# A nanobody against glycine cleavage system H protein

The target is bacterial glycine cleavage system H protein: MDLSTLKFTKTHEWISVSADGAGALVGISDYAQESLGDVTYVELPKPGKAMKQGDVLATVESVKAASDIFAPAAGTVEAVNDVLTGTPEVINASPYEEGWICRLTLDAGSMEAALASGSLMDAAAYGEFCKGLSE

The starting nanobody, numbered sequentially along its chain: QVQLQESGGGLVQSGGSLRLSCAASRNISILNYVGWYRQAPGNQRELVASIRKRDRINYVDSVKGRFTISRDIAENTVYLQMNSLNPEDTAVYYCKGLIIRRGSVDAYWGKGTQVTVSS

Predicted structure:
Amino acid sequence: MDLSTLKFTKTHEWISVSADGAGALVGISDYAQESLGDVTYVELPKPGKAMKQGDVLATVESVKAASDIFAPAAGTVEAVNDVLTGTPEVINASPYEEGWICRLTLDAGSMEAALASGSLMDAAAYGEFCKGLSE
Amino acid sequence: QVQLQESGGGLVQSGGSLRLSCAASRNISILNYVGWYRQAPGNQRELVASIRKRDRINYVDSVKGRFTISRDIAENTVYLQMNSLNPEDTAVYYCKGLIIRRGSVDAYWGKGTQVTVSS
């Protein structure tokens, strides 16, 4: 996956829009998984659940903390990564590829709305954002 | 496809040390993740330490400073050096390895090795 094409949120979700623009994968960044520590459990959404931008999409639990994962854009849950049920640590090992959390069918215009809201960063801006967090 | 075998467990007095080995039947460099877990009687299996690609390592707080995870590609083995052991470390220790390939994740567990720390 080409990370330079991803968009990121301030809460450390990434979104990868499909080539046809109709779908997207959602996961958490390498920064997020490093901050959480080893992931032990993921509460996945049910396929078919409708999401607005900012809705709680999933919950990730680690040895150190639990964190809500928010939907980066409006859509409907098309699929979830069932590997995470038995092997949640794949999020730590492969956060941008095999560690994806959810696939959305995007609502019409939802990516445009998400971009217009100012909530999404490209990879360069996200890198700078994370530098500010480490002080 | 991959078999993992733990060894190095045993009985040790409090304050002592043990070195656990997790030997792989195939080239260990194909494992994207190796974690050491432990399970005491009546408890859930819990993570202790993990090592990922580029030797990225995590420890749970209860073992930081006492345990060291490492891998030796030439020996095809992941080690857990356990120092300053106390009776709360008594458990069966397991290693878990992941092979991650495009479109698949395969997980492998070892059979476990007993560690008993006497007071």

All structures and effects on binding described here come from computation, not experiment.

## CDR3 and the target's E89

Round 1 combines K96->R and A107->P in CDR3, and the pair is expected to enhance affinity. R96 keeps lysine's salt bridge to target E89 and adds a hydrogen bond to the target's G86 backbone, as arginine's broad, donor-rich tip allows. Position 107 still only grazes target T87, and binder I100 leaves target S94. The new bond may explain the gain, though neither change is tested alone. This design becomes the reference.

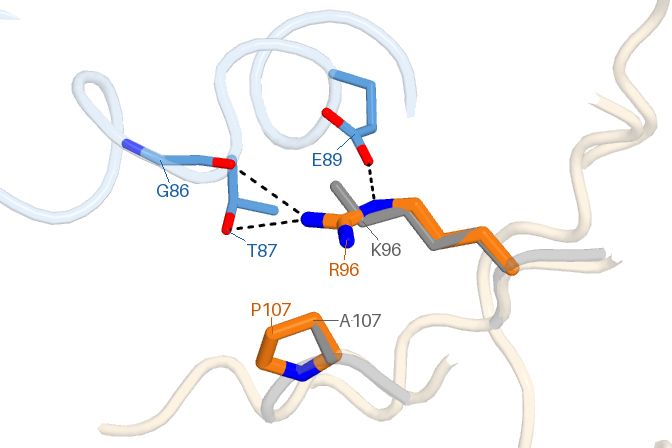
K96->R and A107->P near target G86, T87 and E89, with old side chains gray, new ones orange and target residues blue. In every panel, a dashed line is a polar contact in that particular model; the text counts only contacts that most of the models share.

## CDR1 and CDR2 along the acidic surface

In round 2, Y33->V with R101->N is expected to reduce affinity sharply. In the reference, CDR1's Y33 rests against target E89, while CDR3's R101 only brushes target E98. The variant cannot be placed reliably on the target. Valine may be too short to replace the ring, although both changes could contribute.

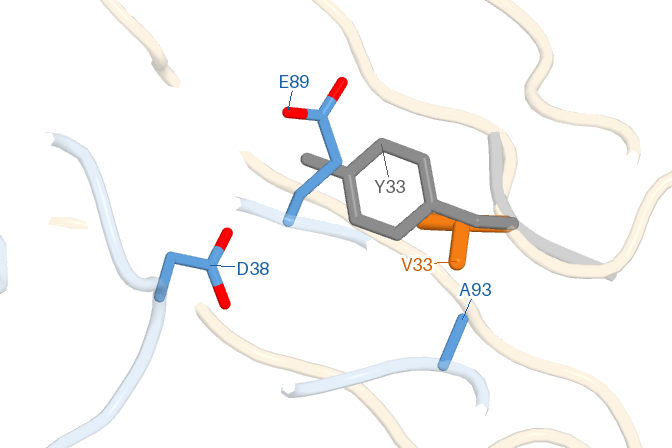
Y33->V, overlaid on the reference pose, near target D38, E89 and A93.

Round 3 tries R52->D in CDR2, and a large reduction in affinity is expected. R52 forms a salt bridge with target E34, hydrogen-bonds to target Q33 and the N92 backbone, and lies against target N92 and A93. Aspartate yields no dependable binding arrangement, probably because it is short and brings a negative charge toward E34.

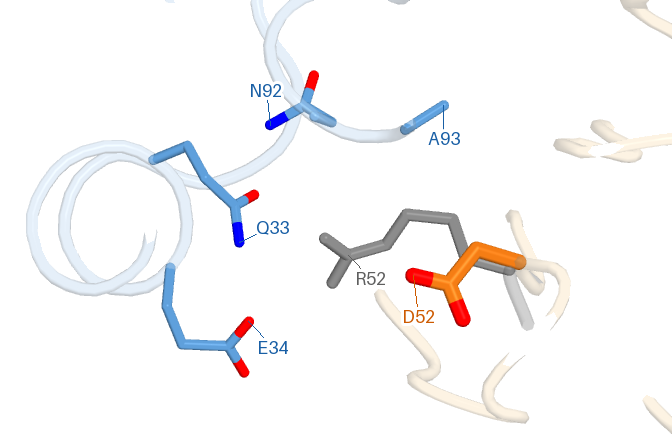
R52->D, overlaid on the reference pose, near target Q33, E34, N92 and A93.

Round 4 pairs Y33->W with R52->K, which together are expected to enhance affinity. W33 retains the contact with target E89 and also reaches target D38, touching it and donating a hydrogen bond, while binder N58 loses its own bond to D38. K52 preserves the salt bridge to target E34 and the contact with N92, but drops arginine's hydrogen bonds and A93 contact. Tryptophan's larger ring plausibly offsets these losses. Both changes enter the reference.

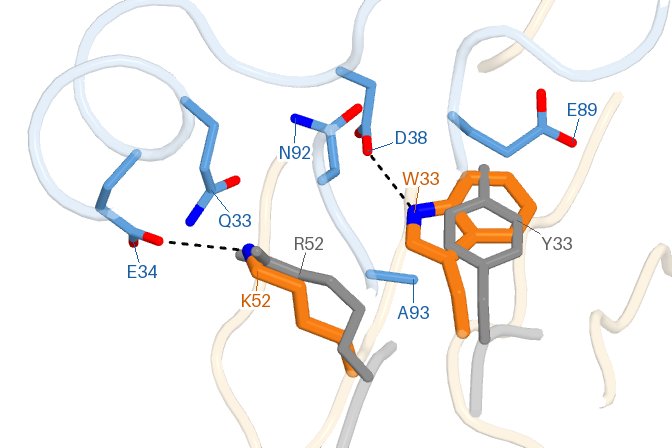
Y33->W and R52->K among target Q33, E34, D38, E89 and N92.

## CDR3 and the patch around the target's V90

V105->M, in round 5, is expected to reduce affinity greatly. The binder's V105 nestles against target V83, V90 and E98, whereas the methionine variant finds no reliable placement. Both side chains are nonpolar, so the site probably prefers valine's compact shape.

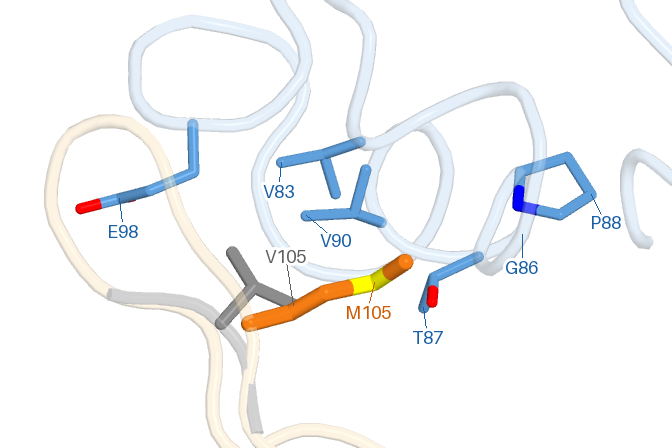
V105->M, overlaid on the reference pose, near target V83, V90 and E98.

Round 6 brings I100->Q and R101->Q, with a steep reduction in affinity expected. The binder's I100 covers target V90 and E98, and R101 lies at the fringe of E98. With glutamines, the complex becomes uncertain. A polar amide likely makes a poor neighbor for V90, though the charge lost at 101 may also matter.

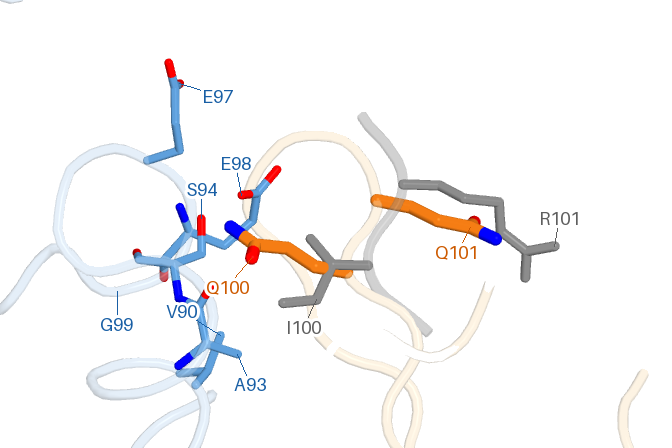
I100->Q and R101->Q, overlaid on the reference pose, near target V90, S94 and E98.

For L98->Y in round 7, the expectation is much reduced affinity. The binder's L98 sits against target T87 and E89, and tyrosine leaves the binding geometry unresolved. Its long, rigid ring may not fit a space that suits leucine.

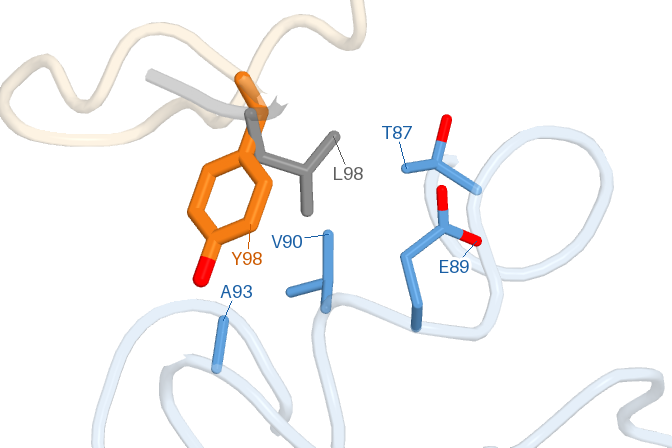
L98->Y beside target T87, E89, V90 and A93.

## Around the target's D38

Round 8 makes W33->R and P107->Q, which are expected to reduce affinity severely. The reference has W33 spanning target D38 and E89, with P107 just skimming target T87. No convincing complex emerges for the variant. Arginine might seem a natural partner for these acids, but the site may need a broad aromatic ring. The change at 107 prevents a firm conclusion.

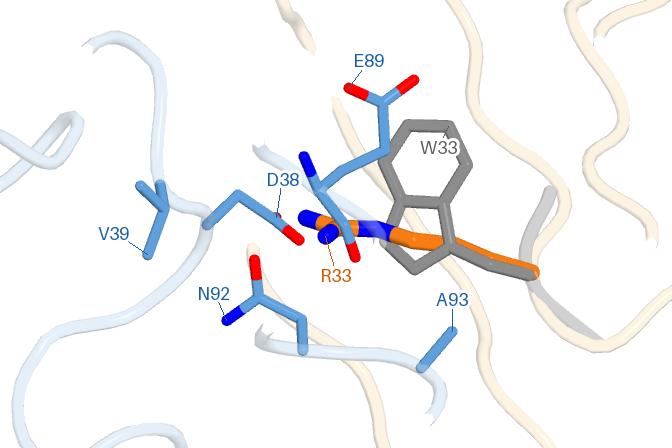
W33->R, overlaid on the reference pose, near target D38, E89 and N92.

In round 9, S50->D plus R101->K is expected to reduce affinity heavily. CDR2's S50 hydrogen-bonds to target D38, while R101 makes only glancing contact with target E98. The variant has no trustworthy placement. Since lysine preserves the charge at 101, the likelier cause is aspartate replacing a hydrogen-bond donor and repelling D38.

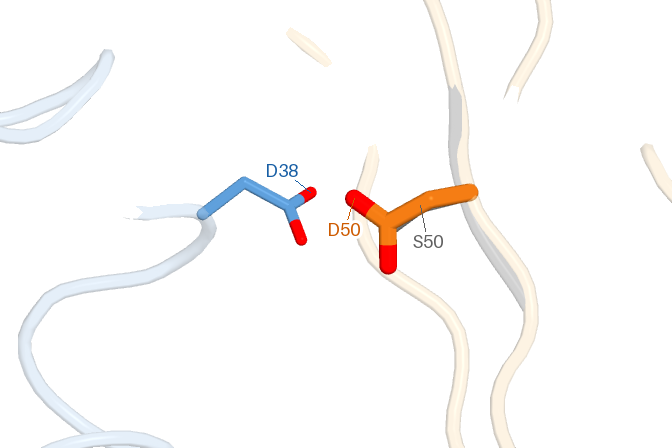
S50->D, overlaid on the reference pose, beside target D38.

## CDR2 and the target's D30–E34 helix

Round 10 introduces R54->D alone, and it is expected to enhance affinity. Neither side chain at this CDR2 position touches the target consistently, so the contacts do not explain the result. D54 joins the reference.

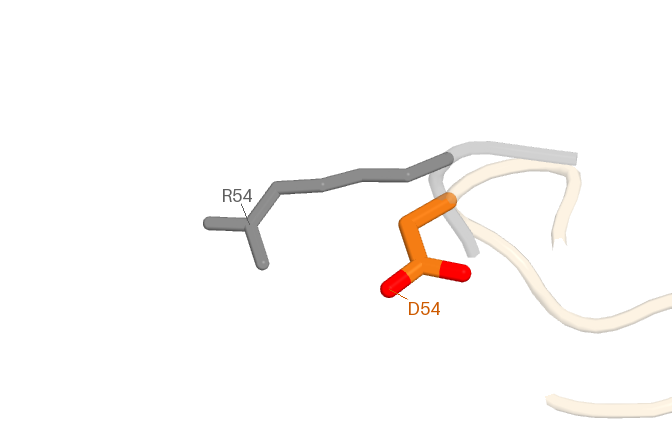
R54->D, with no target residue close enough to be drawn.

Round 11 combines K52->I and V105->I, for a large expected reduction in affinity. In the current reference, K52 hydrogen-bonds to target Q33, pairs with E34 and rests on N92. I52 merely brushes N92. I105 keeps valine's contacts with target V83, V90 and E98 but loses the one with T87 seen in this reference. The missing polar interactions at 52 are the more plausible cause, though the changes are not separated.

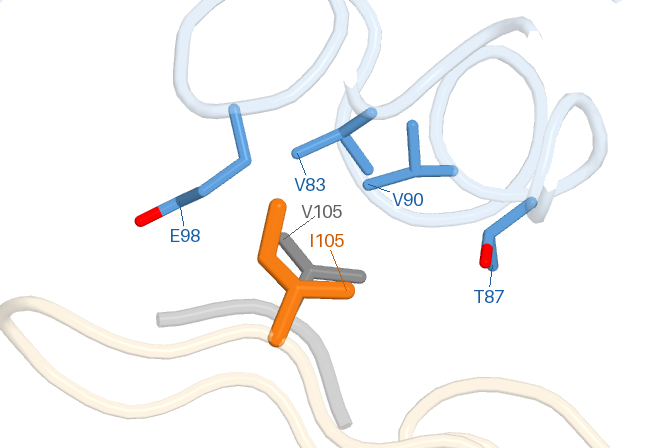
V105->I among target V83, T87, V90 and E98.

With K52->L and P107->N in round 12, affinity is expected to be greatly reduced. L52 abandons target Q33, E34 and N92 for G86, and the light touch at 107 moves from target T87 to E98. Binder R96 also loses its bond to target G86, and binder L98 leaves target E89 and V90. Without a positive charge at 52, the nanobody may sit differently, although N107 could contribute.

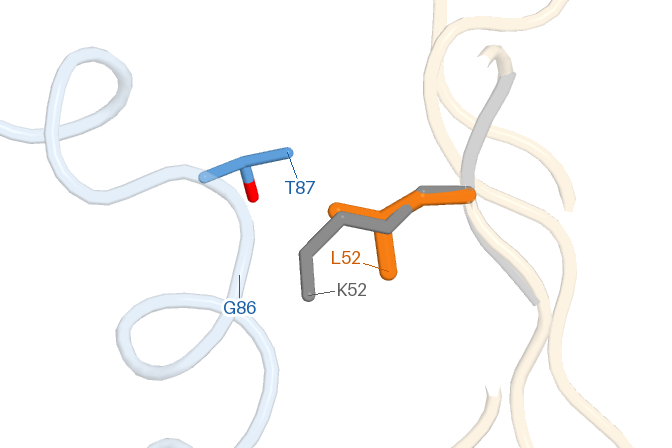
K52->L near target G86 and T87, with the old binder overlaid on the new pose.

R56->K, the change in round 13, is expected to reduce affinity. CDR2's R56 forms salt bridges with both target D30 and E34, but K56 engages only E34. Binder K52 meanwhile trades its E34 salt bridge for a hydrogen bond to the target's N92 backbone. Charge alone seems insufficient, perhaps because spanning both acids takes arginine's wider tip.

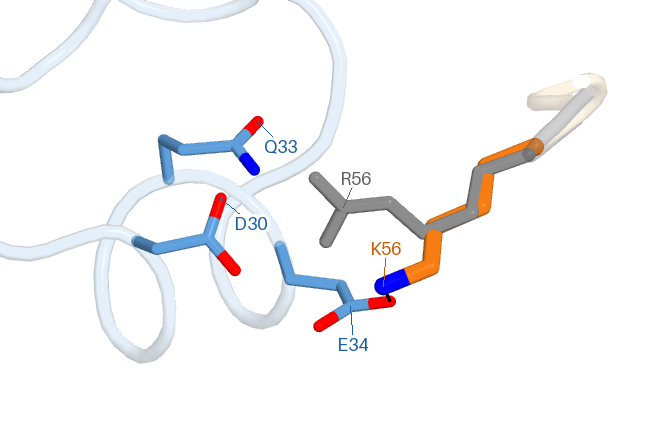
R56->K beside target D30, Q33 and E34.

Round 14 tests R56->A, and reduced affinity is again expected. Alanine makes no lasting contact with the target, so the salt bridges to D30 and E34 disappear, and binder K52 makes the same trade as before. This suggests that R56 both binds the acids and helps keep K52 paired with E34.

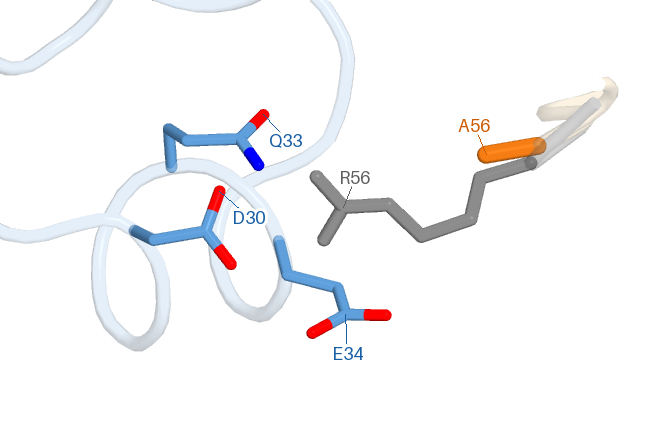
R56->A beside target D30, Q33 and E34.

## CDR2 and CDR3 along the target's G86–A93 stretch

In round 15, N58->L and L98->Q are expected to reduce affinity drastically. CDR2's N58 only skims target G37 and D38, whereas L98 now lies against target T87, E89 and V90. The variant's position on the target is uncertain. Losing leucine's nonpolar surface is a reasonable explanation, but L58 cannot be excluded.

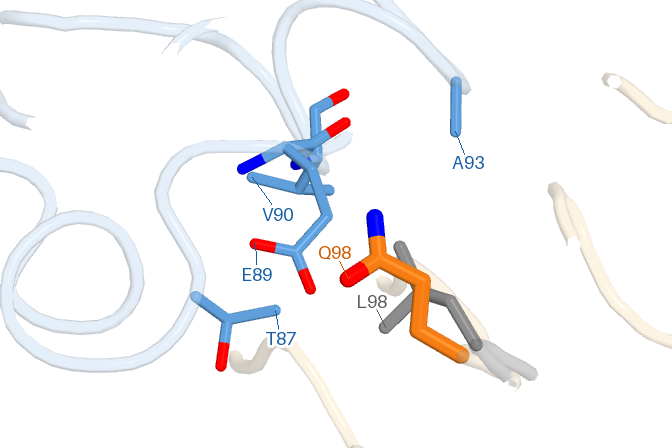
L98->Q, overlaid on the reference pose, near target T87, E89 and V90.

Round 16 joins L98->I to I100->K, and sharply reduced affinity is expected. The binder's L98 and I100 flank target V90, with I100 also reaching target A93 and E98. The variant settles into no credible complex. Isoleucine branches closer to the backbone than leucine, and lysine brings charge to a largely nonpolar patch, so either could disturb the fit.

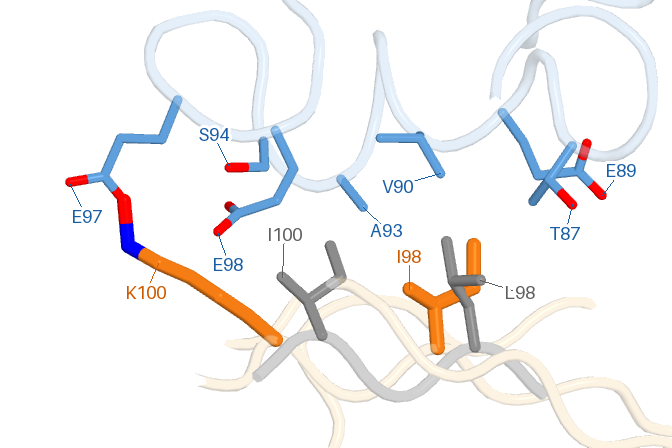
L98->I and I100->K near target T87, V90, A93 and E98.

K52->T with P107->V, in round 17, is expected to reduce affinity by a wide margin. K52 normally engages target Q33, E34 and N92, while P107 hardly meets target T87. The variant cannot be positioned with confidence. Threonine is short and neutral, so the result fits a need for a long, positive side chain at 52, though V107 may share responsibility.

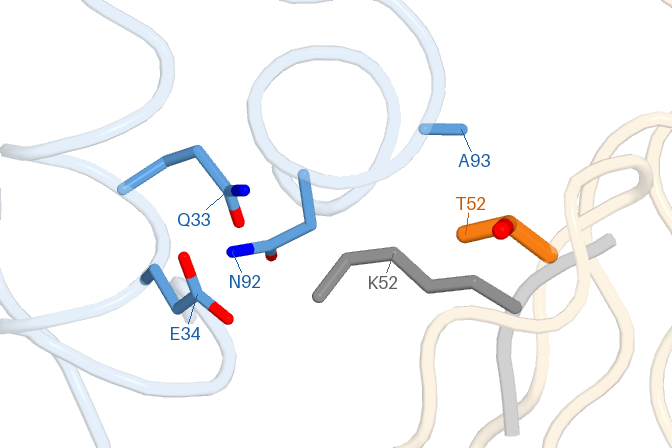
K52->T near target Q33, E34, N92 and A93.

Round 18 makes R96->G, with a large expected reduction in affinity. Glycine gives up the salt bridge to target E89 and the bond to the G86 backbone. The nanobody shifts, pulling its W33 off target D38 and its L98 and I100 off target V90. R96 therefore appears to steady the wider interface.

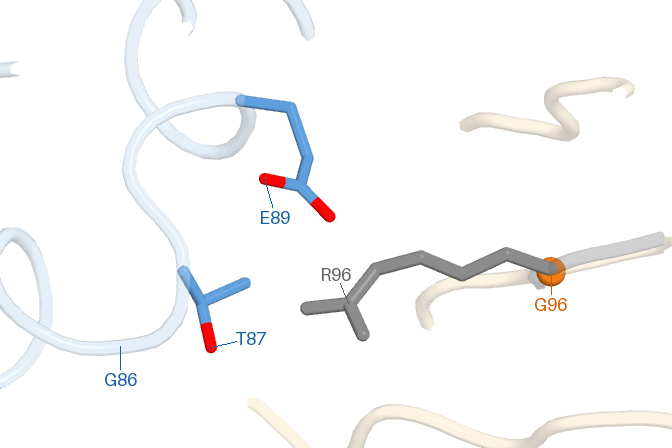
R96->G beside target G86, T87 and E89.

## What the target wants from a binder

The best design is the round 10 reference, carrying Y33->W, R52->K, R54->D, K96->R and A107->P. Its modelled interface is confident, and its affinity is expected to be greatly enhanced over the start.

Its sequence is: QVQLQESGGGLVQSGGSLRLSCAASRNISILNWVGWYRQAPGNQRELVASIKKDDRINYVDSVKGRFTISRDIAENTVYLQMNSLNPEDTAVYYCRGLIIRRGSVDPYWGKGTQVTVSS

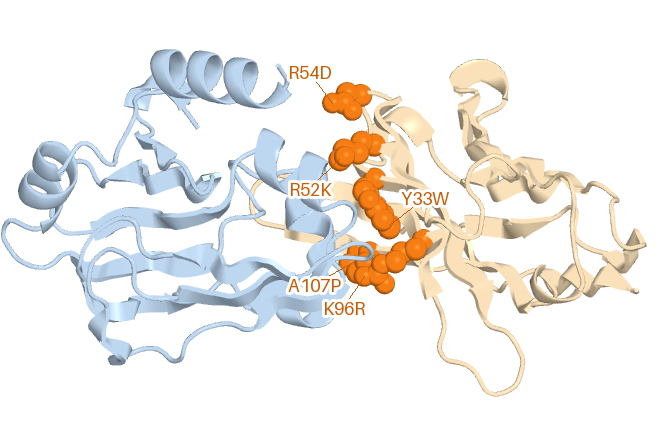
The final complex, with the target pale blue, the binder pale orange and side chains that differ from the start as orange spheres.

The predictions favor long, positive side chains facing the target's acids: arginine at binder 96 for E89 and the G86 backbone, arginine at 56 for D30 and E34, and lysine or arginine at 52 for E34 and Q33. At target D38, they favor neutral hydrogen-bond donors, namely the binder's S50 and W33, whose ring also reaches E89.

Around target V90, the preference is for closely fitting aliphatic residues, the binder's L98, I100 and V105. Framework L47 and V60 add contact with target V63 but are never varied. D54 is favored for reasons the contacts leave unexplained.

The predictions argue against acidic or neutral residues at binder 52, shortening 56 or 96, and bulkier residues at 98 or 105. With less certainty, because the changes come in pairs, they also disfavor an acid at 50, losing the ring at 33, and polar residues at 98 or 100.